# A nanobody against a DUF6156 family protein

The nanobody covered a surface built mainly from beta strands on a DUF6156 family protein from Methylovulum. Aromatic and histidine side chains lay across this face, with acidic residues toward its margins.

Target sequence: MNDKPLMNDTTARYFLSYSSVKLPLKLVNEITEADLNYRNFYYRGYYDAAGQLLHCQKIVYNEEASEHHYRYDENGMLVWAQISEDDEVREIDL

Starting nanobody: QVQLQESGGGLVQAGGSLRLSCAASGSISSINTAGWYRQAPGKQREFVAISIKDYTYYAGSVKGRFTISRDNAKNTVYLQMNSLEPEDTAVYYCNVPANGRKYWGQGTQVTVSA

Residues are numbered sequentially along each chain, not by an antibody scheme. All structures and outcomes here were computed, and none was tested experimentally. In each round, a script mutated the best nanobody so far, called the template, and the variant was compared with it.

## The CDR loops over the sheet

Round 1 combined Thr33Arg, Asp54Gln and Gly100Tyr. In CDR1, Thr33 had grazed the target's Trp80, Gln82 and Glu91. Asp54 in CDR2 had formed a salt bridge with target Arg71, and Gly100 in CDR3 had a backbone hydrogen bond with target Val89. The variant was inferior by the score, and no reliable pose emerged. Crowding by arginine or loss of the salt bridge might explain this, but neither was tested alone.

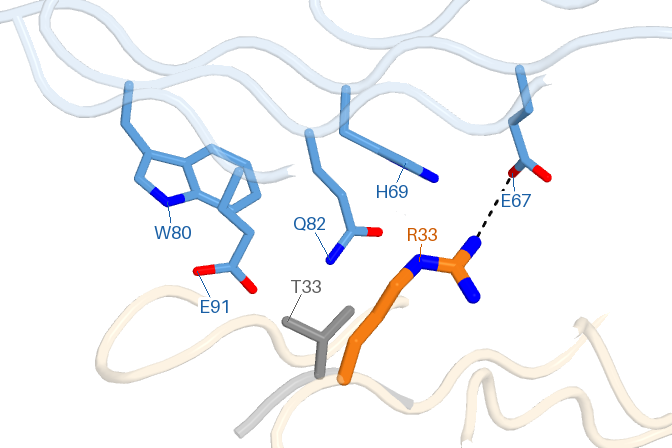
Thr33Arg near target His69, Trp80, Gln82 and Glu91, with the old side chain gray, the new one orange and target residues blue. In every panel, a dashed line is a polar contact in that particular model; the text follows the consensus of the predictions, so the two can differ.

Round 2 tried Gly100Ser alone, at the backbone link to target Val89. The modelled interaction was essentially unchanged, so the template stayed. Serine kept the hydrogen bond, as expected of a contact that uses no side-chain atoms.

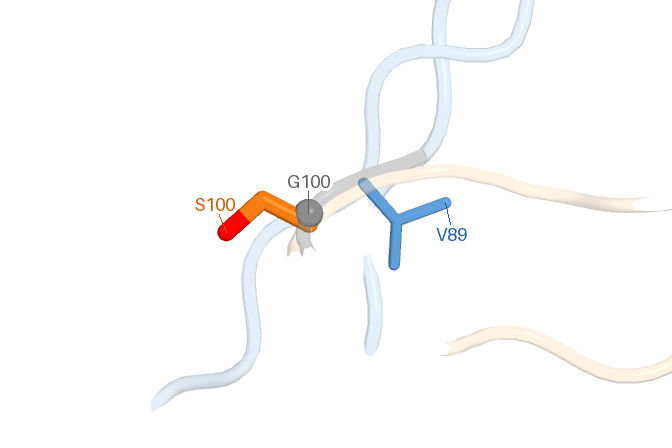
Gly100Ser beside target Val89.

Round 3 brought together Thr33Asn, Arg101Ile and Lys102His. Like Thr33, Arg101 had made only glancing contact, in its case with target residues Asp87 to Val89. Lys102 had formed salt bridges with the target's Glu64 and Glu67 and hydrogen bonds with Ser84 and the Asp87 backbone. The set was predicted to impair binding. The model could not place the variant with confidence, leaving the responsible mutation unclear.

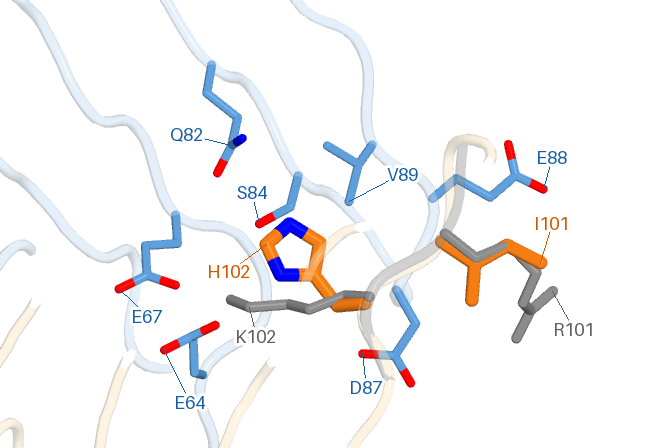
Lys102His and Arg101Ile, overlaid on the template's pose, near target Glu64, Glu67, Ser84 and Asp87.

In round 4, Arg101Leu replaced that lightly engaged arginine on its own. The score hardly moved, and the mutation was not kept. Leucine rested against target Glu88, suggesting that the positive charge had contributed little despite its acidic neighbours.

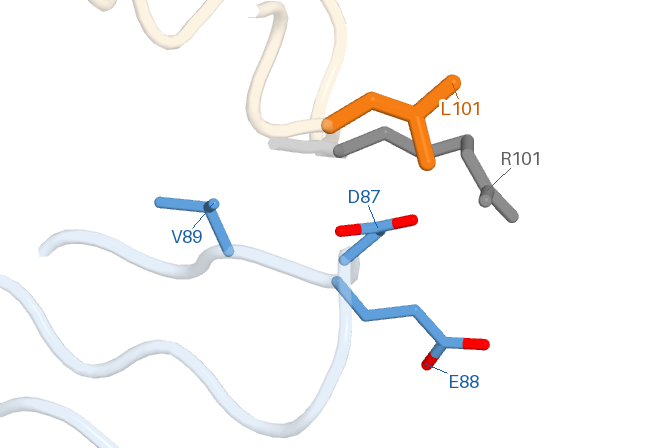
Arg101Leu beside target Asp87, Glu88 and Val89.

## From the histidines to the edges of the face

Round 5 made Tyr57His, Ala59Leu and Gly100Tyr. Tyr57 in CDR2 had hydrogen-bonded to the target's His55 and His69, Ala59 had no lasting contact, and Gly100 held the backbone link to target Val89. Predicted binding stayed about level, and the template remained. His57 lay against target Leu54 and Leu59 against target Tyr46, perhaps offsetting the lost hydrogen bonds. Tyr100 kept the backbone link, so a bulky residue could fit there.

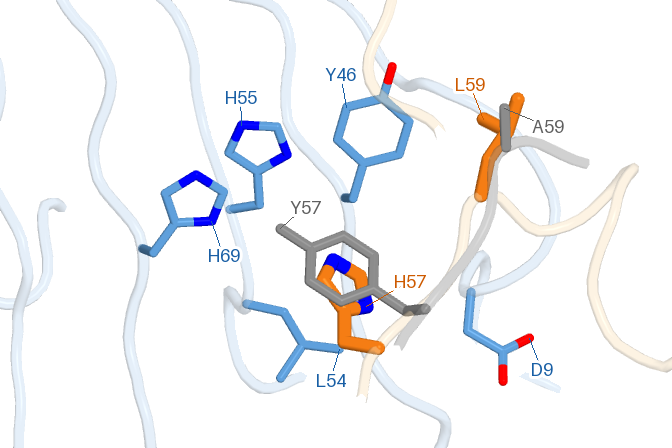
Tyr57His and Ala59Leu near target Tyr46, Leu54, His55 and His69.

Round 6 paired Tyr58Ser with Lys102Pro. Tyr58 in CDR2 had leaned on target Met7, while Lys102 held its salt bridges to target Glu64 and Glu67. The variant scored much like the template and was set aside. Ser58 still touched Met7 and added a hydrogen bond from its backbone to target Thr10. Pro102 gave up the polar contacts but lay along target Asp87 to Val89, and the nanobody's Arg45 took over the bridge to Glu64, which may have compensated.

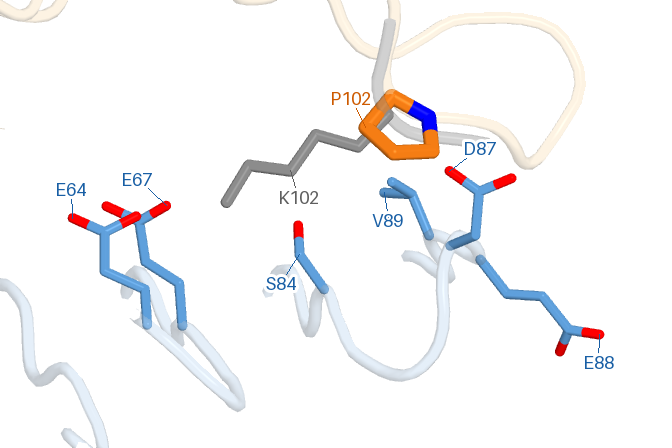
Lys102Pro near target Glu64, Glu67, Ser84, Asp87 and Val89.

Round 7 tested Thr33Glu, where threonine had brushed the target's Trp80, Gln82 and Glu91. The modelled interaction got weaker, and no dependable pose was found. A carboxylate was plausibly ill suited to a spot beside an aromatic ring and another glutamate.

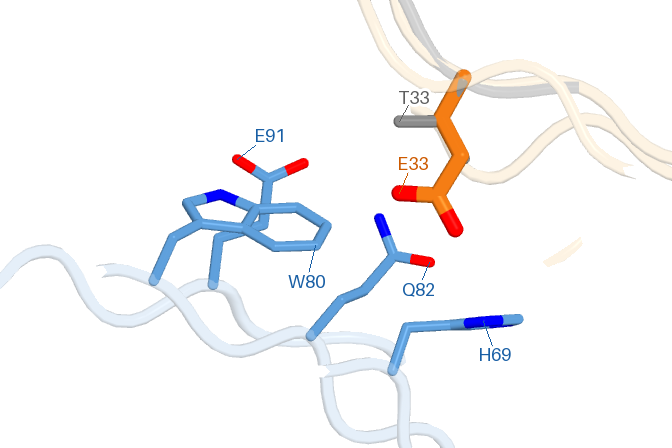
Thr33Glu, overlaid on the template's pose, near target His69, Trp80, Gln82 and Glu91.

In round 8, Ile50Thr accompanied Arg101Leu. Ile50 in CDR2 had packed against target His69, and Arg101 had skimmed target Asp87 to Val89. The pair made no real difference to the score and was dropped. Threonine, beta-branched like isoleucine, preserved the His69 contact, and Leu101 again met target Glu88.

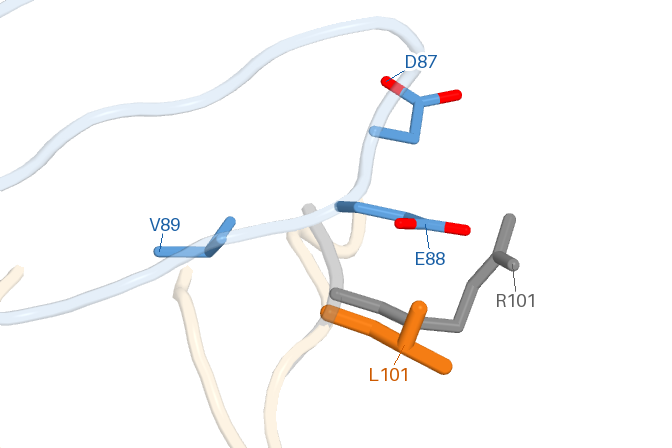
Arg101Leu next to target Asp87, Glu88 and Val89.

Round 9 introduced Tyr58His and Pro97Ser. Tyr58 had touched target Met7, and Pro97 in CDR3 had sat against target Gln82 and Val89. Binding was predicted to be about the same, so the template held. His58 paired its backbone with the target's Asn8 and Thr10, and Ser97 hydrogen-bonded to Gln82, while the bridge from Lys102 to target Glu64 disappeared. New hydrogen bonds evidently did not guarantee a gain.

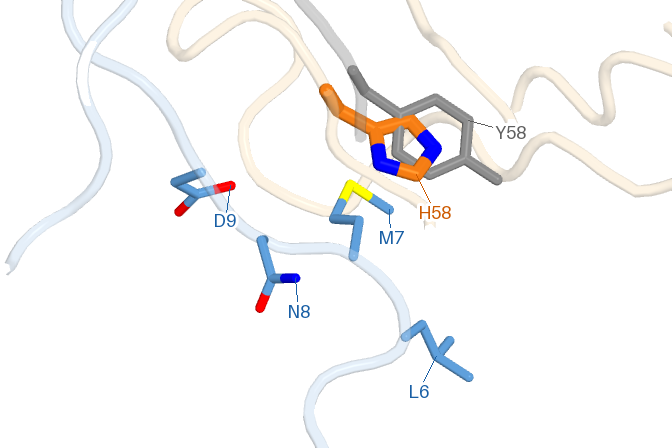
Tyr58His beside target Leu6, Met7, Asn8 and Asp9.

Round 10 combined Thr33Ile, Pro97Ala and Gly100Lys. Thr33 had been only loosely engaged near target Trp80, Pro97 had contacted target Gln82 and Val89, and Gly100 had bonded to the Val89 backbone. This variant was far superior by the score and became the template. Ile33 packed against target His69, Ala97 scarcely reached Gln82, and Lys100 kept the backbone bond. The nanobody's Asn32 and Thr56 gained hydrogen bonds to target Glu91 and Asn8, respectively. Nonpolar packing at position 33 and a positive charge near an acidic edge may both have helped, but the credit could not be divided.

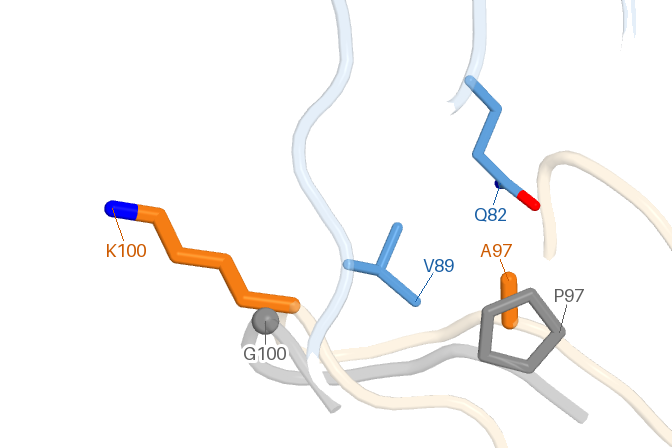
Gly100Lys and Pro97Ala near target Gln82 and Val89.

## CDR2 and the target's N-terminal strand

Round 11 made Tyr57Asn, Tyr58Phe and Ala59Val. In this template, Tyr57 had nestled among the target's Asn8, Thr10, Leu54 and His55 and hydrogen-bonded to His69. Tyr58 had paired its backbone with Asn8 and Thr10, and Ala59 had grazed Thr10. The modelled interaction became much weaker. Phe58 kept the pairing and Val59 changed little, but Asn57 reached only Asn8 and Leu54, and the nanobody's Thr56 lost its bond to Asn8. Removing the ring at position 57 was the likeliest cause, though it was not isolated.

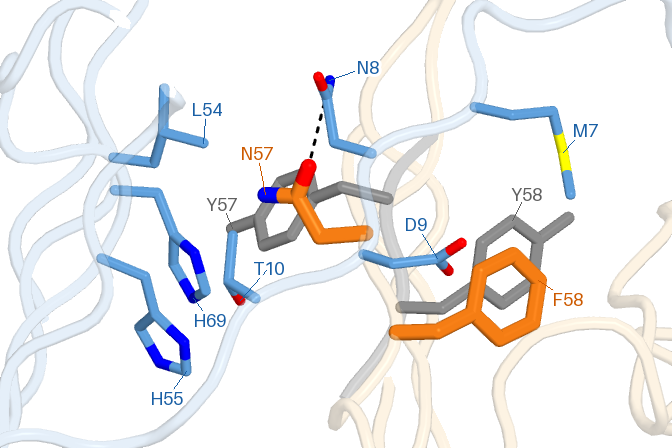
Tyr57Asn and Tyr58Phe near target Met7, Asn8, Thr10, Leu54, His55 and His69.

Round 12 tried Ile33Leu with Tyr57Trp, changing two residues that had met target His69, one by packing and the other through its hydroxyl. The pair was predicted to impair binding severely. Leu33 still touched His69 and also reached target Gln82. Trp57 extended to target Tyr46 but lost the His69 hydrogen bond and the contact with target Asn8, and Thr56 again lost its bond to Asn8. The larger ring may have displaced CDR2, although leucine could have shared the blame.

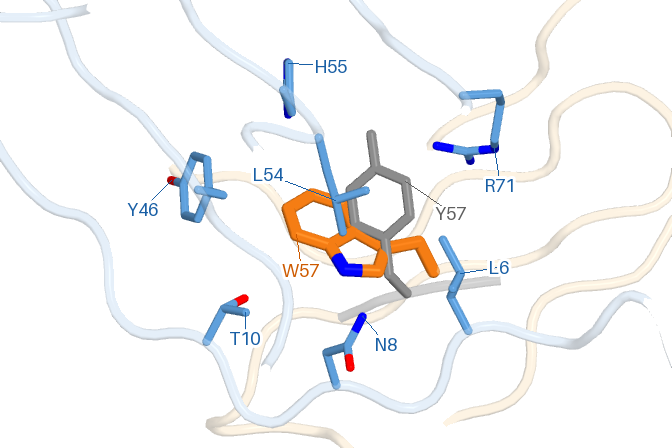
Tyr57Trp among target Asn8, Thr10, Tyr46, Leu54 and His55.

In round 13, Ile50Pro altered another residue that had packed against target His69. By the score it was far inferior, and it had no trustworthy pose. Proline lacks an amide hydrogen and restricts the backbone, so it probably disturbed the strand leading into CDR2.

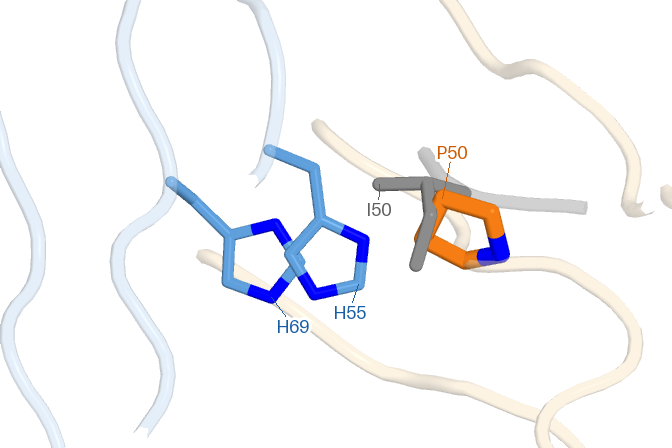
Ile50Pro near target His55 and His69.

Round 14 combined Ile50Val, Ile52Leu and Tyr57Lys. Ile50 had rested on target His69, Ile52 on target Arg71 and Trp80, and Tyr57 had spanned from target Asn8 to the histidines. Predicted binding fell sharply, and the model settled on no convincing arrangement. The isoleucine substitutions were conservative, which cast suspicion on the flexible, charged Lys57 without proving it responsible.

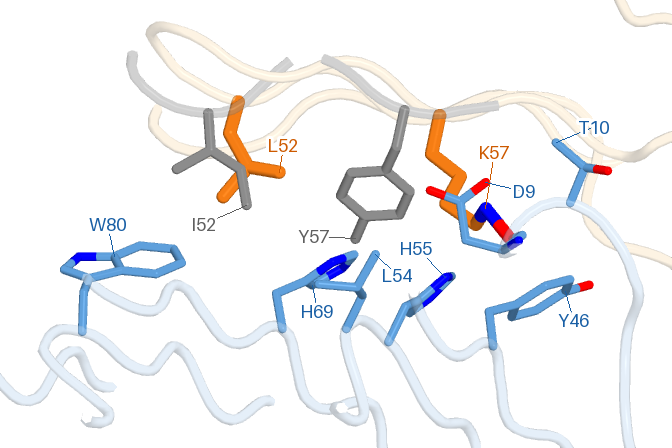
Tyr57Lys and Ile52Leu near target Thr10, Leu54, His55, His69 and Trp80.

Round 15 made Tyr55Phe, removing the hydroxyl from a CDR2 ring that had lain against target Arg71. The modelled interaction got stronger, and this variant became the template. Phe55 kept Arg71 and also packed against target Leu54. A wholly nonpolar ring probably settled more easily beside the leucine.

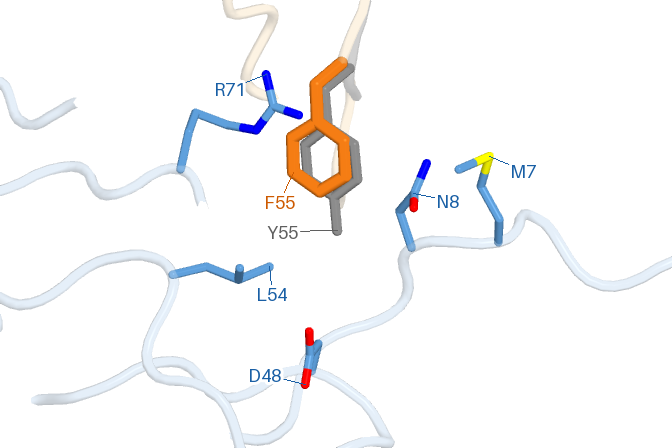
Tyr55Phe near target Asn8, Leu54 and Arg71.

Round 16 tested Tyr58Arg, where tyrosine had held target Asn8 and Thr10 through its backbone. It was predicted to improve binding and was carried forward. Arginine preserved those bonds, lay along target Met7 and formed a salt bridge with target Asp9. Nearby, Phe55 gained contact with Asn8, and Thr56 with target Leu6 and Met7. The charge pair likely helped secure the strand, something the serine, histidine and phenylalanine tried earlier had not offered.

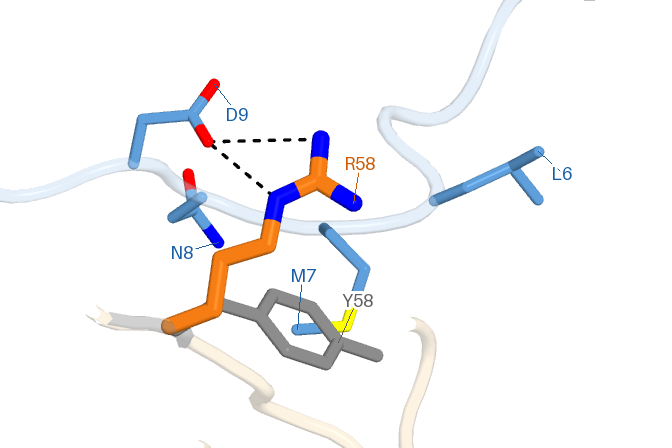
Tyr58Arg beside target Leu6, Met7, Asn8 and Asp9.

## CDR3 along the acidic edge

Round 17 restored the original proline with Ala97Pro and added Asn99Asp. Ala97 had only brushed target Gln82 and Val89, and Asn99 had no persistent partner. The variant was superior by the score and became the template. The contacts did not explain why: Pro97 remained peripheral, Asp99 found no steady partner, and the links from Asn32 to target Glu91 and from Ile33 to target His69 disappeared. A stiffer CDR3 was one possibility.

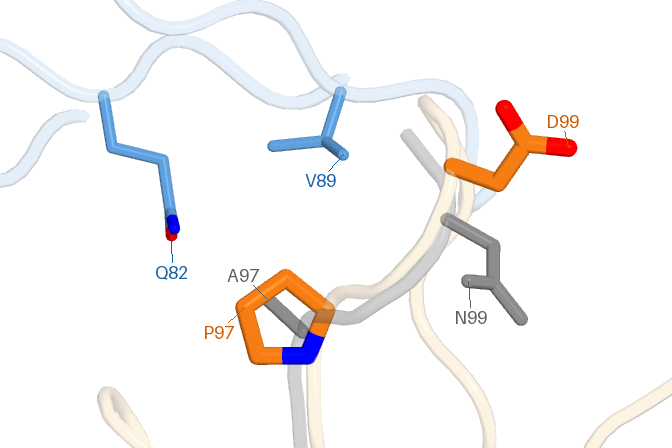
Ala97Pro and Asn99Asp near target Gln82 and Val89.

In round 18, Lys102Met replaced a residue that had bridged to target Glu67, hydrogen-bonded to target Ser84 and lain along target Asp87 and Val89. Predicted binding was about equal, and lysine was retained. Methionine lost the side-chain polar bonds but kept the backbone bond to Asp87 and the packing against Asp87 and Val89. As with proline earlier, the charge appeared dispensable.

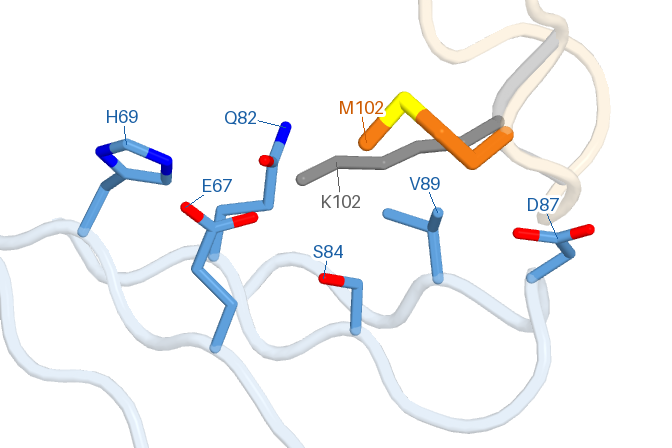
Lys102Met near target Glu67, Ser84, Asp87 and Val89.

Round 19 tried Arg101Lys, where arginine had still only skimmed target Asp87 to Val89. The score showed no meaningful change, and the template stayed. Lysine merely grazed Asp87 and Val89, consistent with a side chain that contributed little.

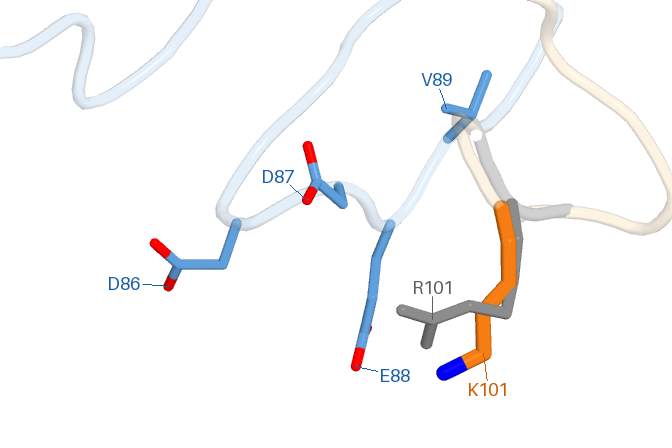
Arg101Lys beside target Asp87, Glu88 and Val89.

## The interface as a whole

The best design came from round 17. It differed from the start by Thr33Ile, Tyr55Phe, Tyr58Arg, Asn99Asp and Gly100Lys, was far superior by the score, and had a confidently predicted interface.

Final nanobody: QVQLQESGGGLVQAGGSLRLSCAASGSISSINIAGWYRQAPGKQREFVAISIKDFTYRAGSVKGRFTISRDNAKNTVYLQMNSLEPEDTAVYYCNVPADKRKYWGQGTQVTVSA

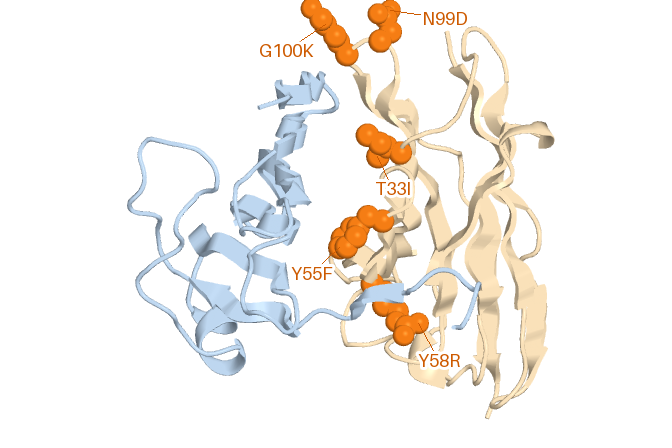
The final complex, with the target pale blue, the nanobody pale orange and side chains that differ from the start shown as orange spheres.

The predictions favored a binder that paired its backbone with both edges of this face and packed against the middle. At one edge, binder residues 56, 58 and 60 bonded to the target's Asn8 and Thr10. The best-supported side-chain choices were here: arginine at binder position 58 for target Asp9, and phenylalanine at 55 for target Leu54 and Arg71. Tyrosine seemed the safest choice at 57, where it linked that strand to the target's histidines, although histidine had been tolerated in an earlier template.

In the middle, the predictions favored isoleucines at binder positions 33, 50 and 52 over target His69, Arg71 and Trp80, though Ile33 was never tested alone and threonine also served at 50. The unmutated framework added Phe47 against target Tyr46 and His55, and Tyr37 and Arg45 as partners for target Glu67 and Glu64. At the other edge, binder residues 100 and 102 bonded to the backbone of target Val89 and Asp87, and positions 100 to 102 accepted varied side chains. Pro97 and Asp99 were favored only as a pair.

The clearest things to avoid, by these predictions, were glutamate at binder position 33 and proline at 50. Arginine or asparagine at 33, and asparagine, tryptophan or lysine at 57, were also suspect, though each appeared only alongside other mutations.